The target is an ArsR family transcriptional regulator from Alphaproteobacteria.

Target sequence: MEAQADRSATLLRAMANPQRLRLVCELMAGERGVGELEELTGIRQPALSKELGKLREAGVIEGRRESKAVFYRLIDERVPGIIASLCGREVAPTAAHPRPSPVSERGSVFARIVQKPF

Starting antibody Fv, numbered sequentially along each chain: VH: EVQLVQSGAEVKKPGASVKVSCKASGYTFSRYLMHWVRQAPGQGLEWIGYILPIIDRITYRRKFQGRVTMTADTSTSTVYMELSSLRSEDTAVYYCARSLGKRMYDPFAYWGQGTLVTVSS VL: DVQVTQSPSSLSASVGDRVTITCRSSQSPSYSDAKIYISWYLHKPGKAPQLLIYEASKRASGVPDRFSGSGSGTDFTLTISSLQPEDFATYYCQQRYLDIWTFGQGTKVEIK

This is the structural model for those sequences.
């Protein structure tokens, strides 16, 4: 009971930051390299390594090294459900909203989910 | 065994819309990218976009932005691609394809049989 | 958008020949992460495309050893070391850049 509450609180604190939420959202699509994450999110070094480190220490993501590169993947099985819950409370959209272009799809899944009709 | 089974051939007039389905089986449907690719007669393969069903994450190639809509129904393990404002140039065989694994960069390893869409004027 | 150009557009060859197809991209398929996001596909009329090579040089499961991929920077090559009757098909390279995939225009390999 207490150990599970502590782990849950650790997860929630790790995700309670806009930059870390953006990183989690990009990793929900699958494993990505650090260089790709920098380009997708615009988070520059050393801040990028710092925020990834916080997610790793909280058990949200796991890194692996391949040659000189580092790749991250989402490993906390609760995170997809948390993101879906936050977006599942959206009130039905009223009007059609412009779809983001492929180039401008960087950023949060929240924005796209909020804009979609339910 | 991973299988992707697409809906049957369609004939449409210019200006109409078409909705092609791709029913998946043999894997955890919501956790893999599903891509759409087409080939017009005498042309090469052309990537249209992808959907990740678990969170409705979607990317379209710019040329299709505003005309294509991808959706997923997890209860039936089916993805849909709807293309609107059809033109004769949209005549093609349309394929769904699943990524090899769960890495964002994985190639297209499993393919549906294709759906011929004919737009005749 | 990334442009991907294959060369040649078509070629004629005999069973047993070595065949080389090149793929050029307007943008490097690598980021700072050094992974190469180039794949090769085989496509025959009336059939779905088939994955051959990914990450420039890795053969997909079940793909014969006569198929190999190589290259770096913006230039990549598919080689068929000894062409077999079932290899007459159209070959596509594909580059991934972030969340966008782009196919080359294809190379048709015909029997001489």
């Amino acid at each position: 009971m207490e150990a599970q509450a502590d782990r849950s609180a650790t997860l929630l604190r790790a995700m309670a930051n806009p930059q870390r939420l953006r990183l989690v959202c990009e990793l929900m699509a699958g494993e990505r390299g650090v260089g790709e994450l920098e380009e997708l999110t615009g988070i520059r070094q050393p801040a990028l390594s710092k925020e990834l480190g916080k997610l790793r220490e909280a058990g949200v993501i796991e890194g692996r090294r391949e040659s000189k590169a580092v790749f991250y993947r989402l490993i906390d099985e609760r995170v997809p459900g948390i993101i879906a819950s936050l977006c599942g409370r959206e009130v039905a959209p009223t009007a059609a909203h412009p779809r983001p272009s492929p180039v401008s799809e960087r950023g949060s899944v929240f924005a796209r989910i909020v804009q979609k009709p339910f | 065994e991973v299988q992707l089974v697409q809906s049957g051939a369609e004939v449409k007039k210019p200006g109409a819309s078409v909705k092609v389905s791709c029913k998946a089986s043999g894997y955890t449907f919501s956790r893999y990218l599903m891509h759409w690719v087409r080939q017009a007669p005498g042309q090469g393969l052309e990537w249209i976009g992808y959907i990740l069903p678990i969170i409705d994450r979607i990317t379209y190639r710019r040329k299709f932005q505003g005309r294509v809509t991808m959706t997923a129904d997890t209860s039936t393990s089916t993805v849909y691609m709807e293309l609107s404002s059809l033109r004769s140039e949209d005549t093609a065989v349309y394929y769904c394809a699943r990524s090899l694994g769960k890495r964002m960069y994985d190639p297209f390893a499993y393919w549906g049989q294709g759906t011929l869409v004919t737009v005749s004027s | 958008d990334v442009q991907v150009t294959q060369s040649p557009s078509s070629l004629s060859a005999s069973v047993g020949d070595r065949v080389t197809i090149t793929c050029r991209s307007s943008q490097s398929p690598s980021y700072s992460d050094a992974k190469i996001y180039i794949s090769w596909y085989l496509h025959k009329p009336g059939k779905a495309p088939q994955l051959l090579i990914y990450e420039a040089s890795k053969r997909a499961s079940g793909v014969p050893d006569r198929f190999s991929g190589s290259g770096s920077g913006t230039d990549f090559t598919l080689t068929i070391s000894s062409l077999q009757p079932e290899d007459f098909a159209t070959y596509y390279c594909q580059q991934r850049y972030l969340d966008i995939w782009t196919f080359g225009q294809g190379t048709k390999v015909e029997i001489k």

All structures and binding outcomes here are computational predictions, and none has been measured.

The first variant is heavy-chain R57→M / light-chain R96→Y. These arginines form salt bridges with target E26 and E36, respectively, and both lie near the like-charged target R32. Computed binding goes down sharply, and the starting design remains the reference. No reliable pose emerges, though losing both salt bridges may be too costly for this interface.

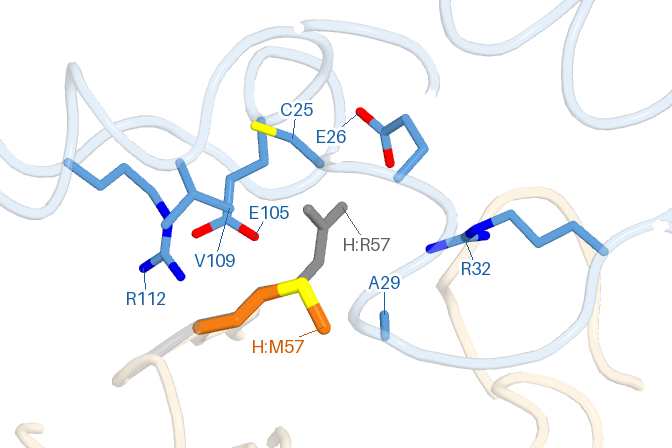
Heavy-chain R57→M is overlaid on the reference pose, with the old side chain gray, the new one orange, and target residues including E26 and R32 blue. Only one of the repeated predictions is pictured each time, with dashes for its possible hydrogen bonds; some don't hold up in repeat predictions, and the text doesn't count them.

Next comes heavy-chain T28→K / R57→M. T28, in CDR-H1, has no steady target contact, while R57, in CDR-H2, pairs with target E26. The variant ranks far lower and cannot be placed with confidence. Suspicion falls on R57→M, which both variants share, but neither isolates it.

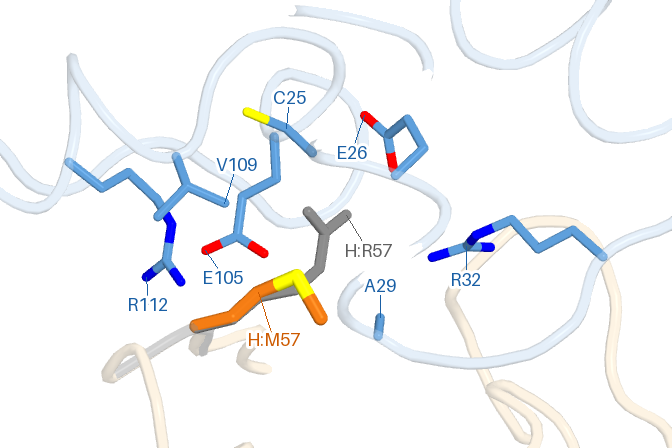
Heavy-chain R57→M is laid onto the reference pose beside target C25, E26, A29 and R32.

Light-chain Y97→N / L98→H alters CDR-L3, where Y97 hydrogen-bonds to target E39 and L98 rests against target E39 and L40. Predicted binding is greatly reduced. There is no dependable pose to inspect, but the shorter asparagine and more polar histidine may together fit this target helix poorly.

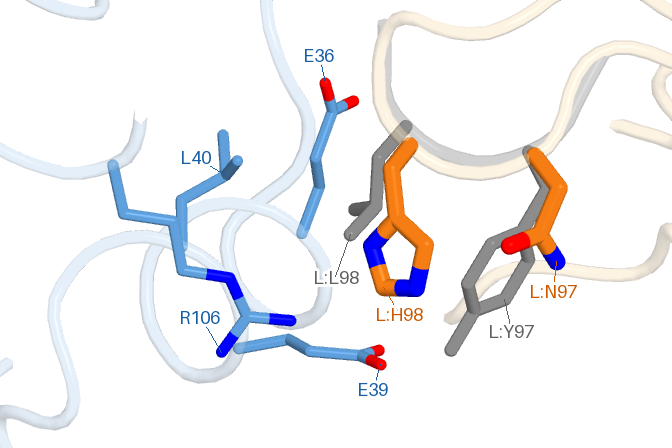
Light-chain Y97→N / L98→H is overlaid on the reference pose near target E36, E39 and L40.

Heavy-chain G101→D / light-chain R96→Y changes a CDR-H3 glycine with no steady contact and the CDR-L3 arginine that pairs with target E36 beside target R32. The combination is predicted to stabilize the complex greatly and becomes the reference. In a shifted pose, Y96 lies against E36 and hydrogen-bonds to both target residues, and light-chain Y31 reaches target G35. Tyrosine plausibly satisfies the glutamate without repelling the neighboring arginine. D101 finds no steady partner but could influence loop shape, so the credit cannot be divided.

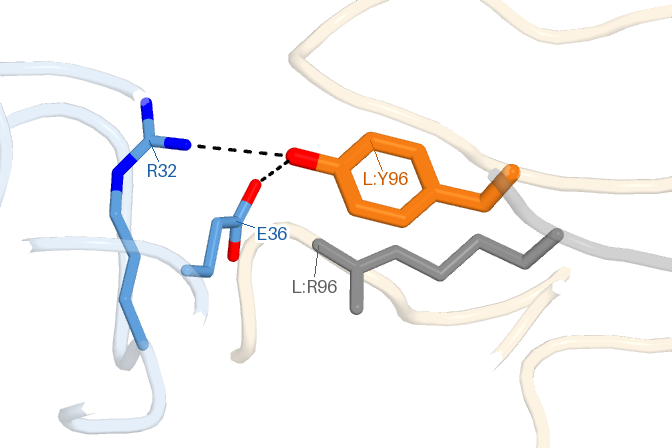
Light-chain R96→Y is shown with target R32 and E36.

Heavy-chain T28→K / R57→M is now made on this new reference. T28 still lacks a partner, whereas R57 pairs with target E26, touches target A29 and hydrogen-bonds to the target backbone at C25 and G107. Predicted binding is essentially unchanged, and the mutations are not kept. M57 only grazes C25 and A29, but the pose shifts, bringing heavy-chain L33 onto target A29 and heavy-chain L52 onto target M28. The same mutations were costly earlier, which suggests that this interface depends less on R57.

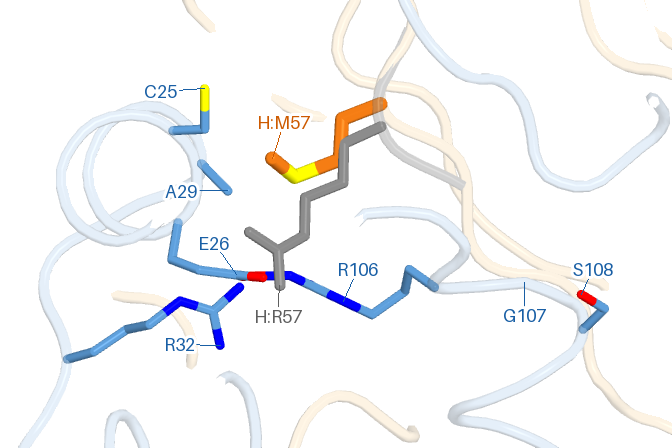
Heavy-chain R57→M appears among target residues including C25, E26, A29 and G107.

Heavy-chain T28→K / S99→L replaces two residues, in CDR-H1 and CDR-H3, that make no steady contact with the target. Computed binding goes up, and this variant becomes the reference. K28 forms a salt bridge with target E77, and as the pose shifts, heavy-chain R31, L33 and L52 settle against target P80, A29 and M28, respectively. L99 has no steady contact but might act through the loop's conformation. The gain could reflect the charge pair, the added packing or both.

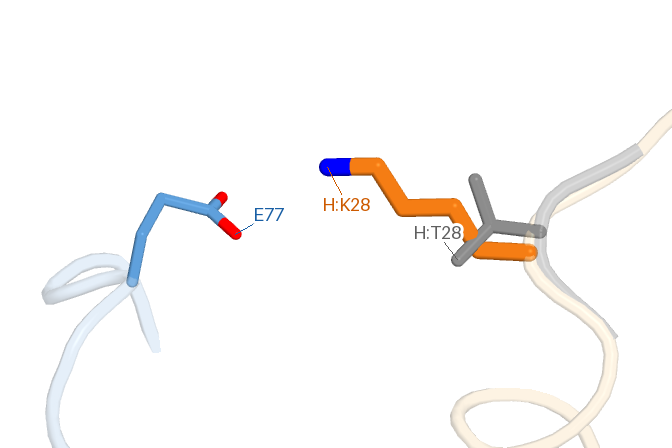
Heavy-chain T28→K is shown beside target E77, with the previous binder laid onto the new pose.

In heavy-chain R103→H / light-chain L98→N, the original CDR-H3 arginine pairs with target E31 near target R64, and the leucine contacts target E36, E39 and L40. The variant ranks about level with the reference, which stays. H103 still leans on E31, N98 keeps only E39, and the heavy-chain K28 salt bridge disappears. Less repulsion from R64 and a new hydrogen bond from heavy-chain Y105 to E31 may offset the losses.

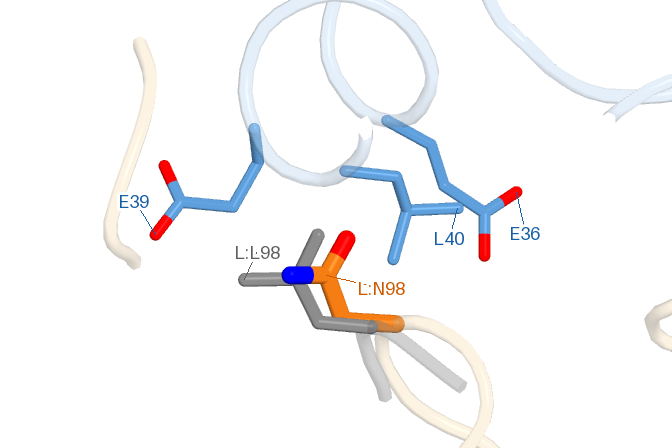
Light-chain L98→N is shown with target E36, E39 and L40.

Heavy-chain R57→K / light-chain D33→S replaces two residues that hydrogen-bond to the target backbone, R57 at C25 and D33, in CDR-L1, at G35. R57 also pairs with target E26. Computed binding holds steady, so the reference is retained. Both backbone bonds vanish and S33 has no steady partner, but K57 preserves the salt bridge and touches target A29. Lysine seems an adequate substitute beside this glutamate.

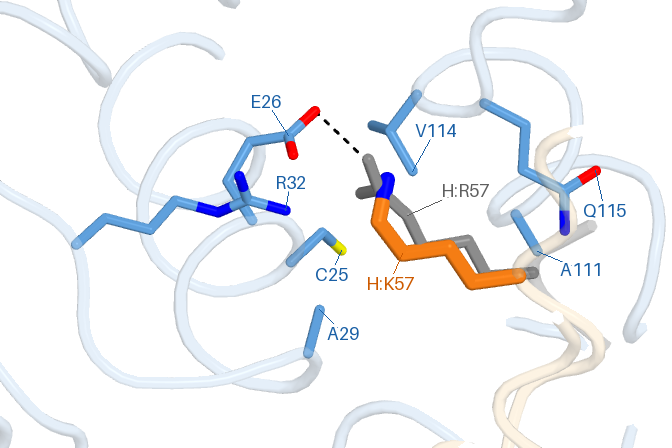
Heavy-chain R57→K is drawn with target residues including C25, E26 and A29.

Heavy-chain R103→I / light-chain Y31→T changes the arginine paired with target E31 and a CDR-L1 tyrosine lying across target G35, E36 and E39. Predicted binding is about the same, and neither mutation is carried forward. I103 still touches E31, while the smaller T31 reaches only E39. In the shifted pose, heavy-chain K102 gains a hydrogen bond to the backbone of target M28, which may help compensate.

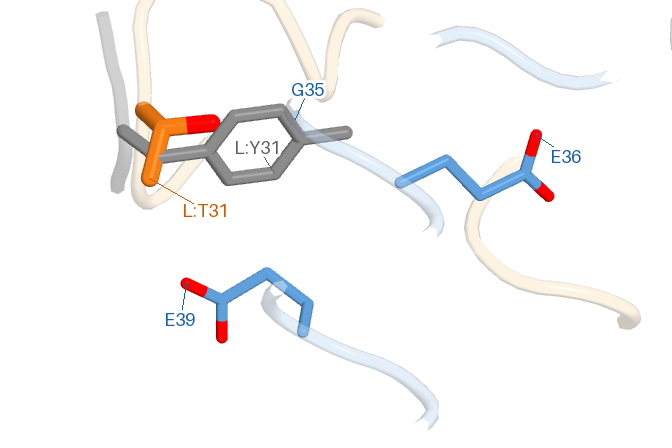
Light-chain Y31→T appears beside target G35, E36 and E39.

Heavy-chain R57→L / light-chain D99→F puts hydrophobic side chains in place of the salt-bridge partners of target E26 and R32, respectively. This is predicted to destabilize the complex severely, and the reference stands. No trustworthy pose is found. Because methionine was tolerated at heavy-chain 57 in a closely related design, the CDR-L3 mutation D99→F is the likelier cause, although leucine may carry its own cost.

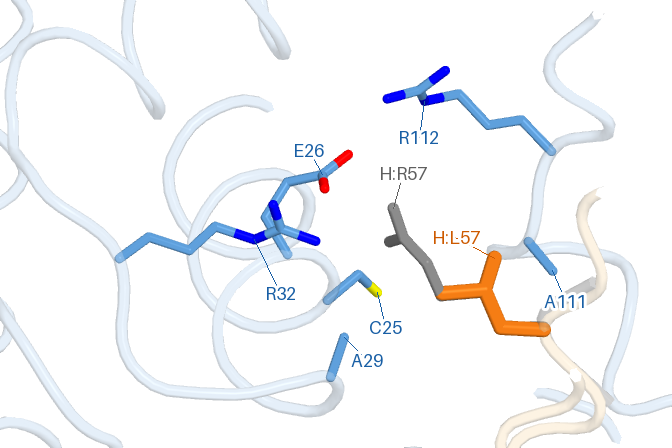
Heavy-chain R57→L is overlaid on the reference pose near target C25, E26, A29 and R32.

Heavy-chain R103→E / light-chain D99→Y replaces the residues that form salt bridges with target E31 and R32, respectively. The variant ranks far lower and is set aside. In a shifted pose, Y99 hydrogen-bonds to target E26 and R32 and touches target A29 and L40, while E103 bonds to the E31 backbone. However, heavy-chain K28 and R31 lose their salt bridges to target E77. The new contacts apparently cannot replace the lost charge pairs, and placing an acid against target E31 may add a penalty.

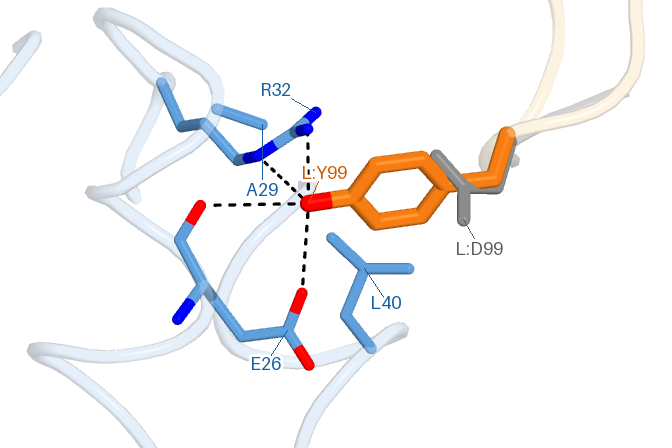
Light-chain D99→Y is shown with target E26, A29, R32 and L40, with the reference binder laid onto the new pose.

With heavy-chain D56→G / light-chain D33→K, the residues replaced are a CDR-H2 aspartate paired with target R89 and the aspartate bonded to the backbone of target G35. Computed binding barely moves, leaving the reference in place. Neither new residue contacts the target steadily, but the pose shifts so that heavy-chain I54 meets target A84 and heavy-chain I58 meets target P102. This nonpolar packing may balance the lost polar contacts.

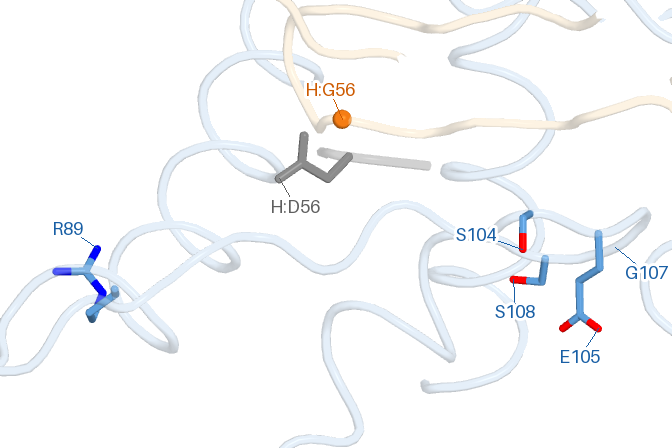
Heavy-chain D56→G is drawn with target residues including R89.

Heavy-chain I54→V / R103→T shortens two side chains. I54 rests on target P80 and bonds through its backbone to target R89, while R103 pairs with target E31. Predicted binding is effectively unchanged, and the reference is kept. V54 still touches P80, T103 hydrogen-bonds to E31, and a shift in pose lets heavy-chain Y105 bond to target E66. Smaller residues appear sufficient at both sites.

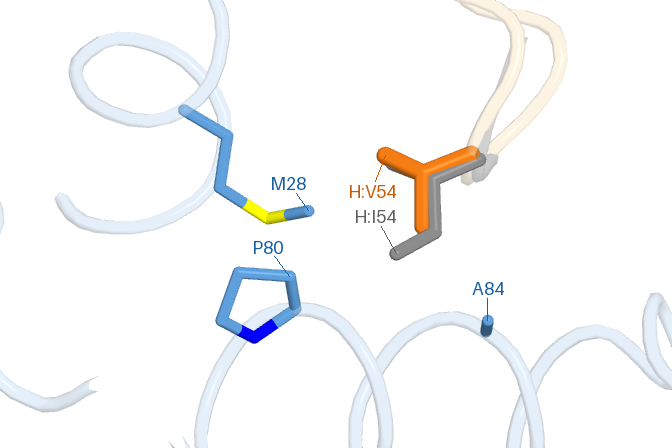
Heavy-chain I54→V is shown near target M28, P80 and A84, with the reference binder laid onto the new pose.

Heavy-chain D56→G / R103→T exchanges the salt-bridge partners of target R89 and E31 together. It ranks about the same as the reference and is not adopted. G56 has no steady contact, T103 again hydrogen-bonds to E31, and heavy-chain I54 and Y105 gain contacts with target A84 and E66. Neither salt bridge seems essential when the pose can adjust.

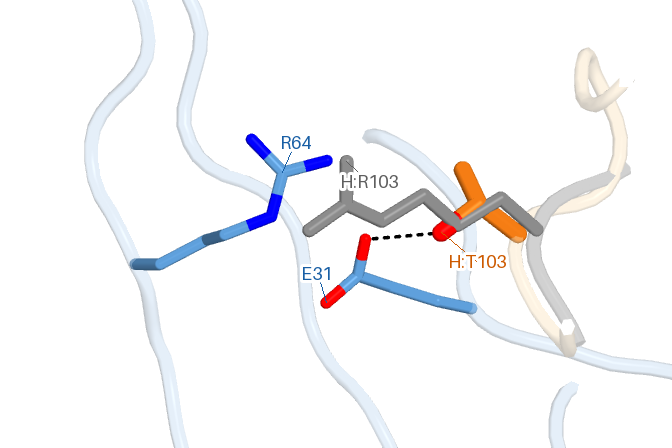
Heavy-chain R103→T appears with target E31 and R64.

Heavy-chain L33→E / light-chain Y96→A changes the CDR-H1 leucine resting on target A29 and the tyrosine that touches and hydrogen-bonds to target E36. Computed binding goes down steeply, and the variant is dropped. Without a reliable pose the cause is uncertain: glutamate probably suits the nonpolar A29 surface poorly, and alanine can supply neither the tyrosine's bulk nor its hydroxyl.

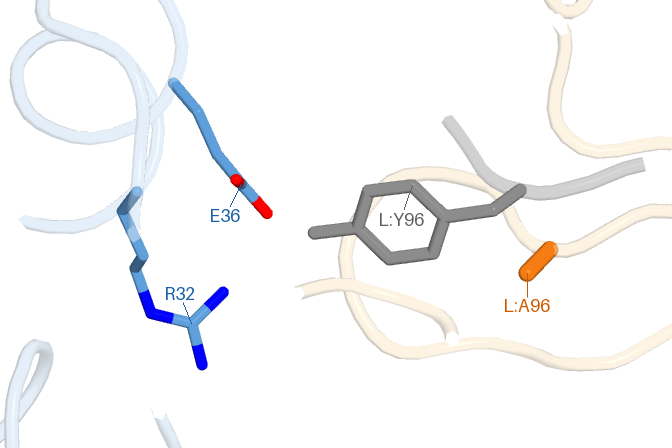
Light-chain Y96→A is shown with target R32 and E36.

The best design overall carries heavy-chain T28→K / S99→L / G101→D and light-chain R96→Y, and its predicted binding is greatly improved over the start.

Final sequence: VH: EVQLVQSGAEVKKPGASVKVSCKASGYKFSRYLMHWVRQAPGQGLEWIGYILPIIDRITYRRKFQGRVTMTADTSTSTVYMELSSLRSEDTAVYYCARLLDKRMYDPFAYWGQGTLVTVSS VL: DVQVTQSPSSLSASVGDRVTITCRSSQSPSYSDAKIYISWYLHKPGKAPQLLIYEASKRASGVPDRFSGSGSGTDFTLTISSLQPEDFATYYCQQYYLDIWTFGQGTKVEIK

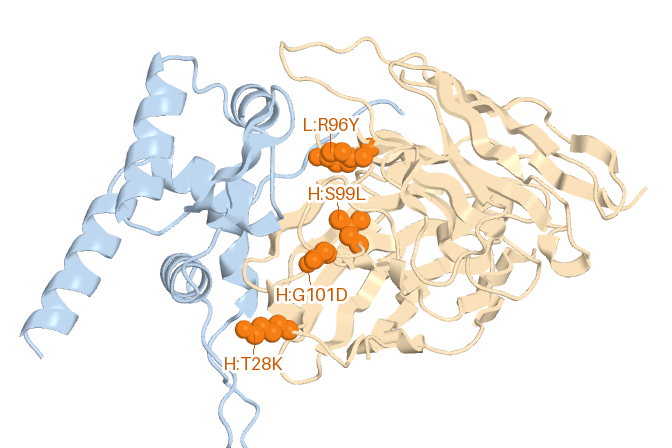
The whole final complex is shown with the target pale blue, the binder pale orange, and side chains that differ from the start as orange spheres.

The predictions favor a binder that accommodates the neighboring opposite charges of target R32 and E36, with aspartate at light-chain 99 for the arginine and a neutral, hydrogen-bonding tyrosine at light-chain 96 for the glutamate. They also favor nonpolar side chains at heavy-chain 33, 52, 54 and 55 against target M28, A29, P80, I83 and A84. Heavy-chain M104 and Y105, never mutated, cover the target's A29 to R32 stretch and its R64 and F71.

Positive residues at heavy-chain 57 and 28 suit target E26 and E77, although either salt bridge can be lost in the improved designs with little predicted cost. Heavy-chain 103 accepts histidine, isoleucine or threonine, and heavy-chain 56 and light-chain 31 and 33 also tolerate change. Since all mutations came in pairs, the cautions are inferences: avoid aromatics at light-chain 99, avoid combining an acid at heavy-chain 33 with a truncated light-chain 96, and avoid stripping heavy-chain R57 or light-chain Y97 and L98 before the rest of the interface can compensate.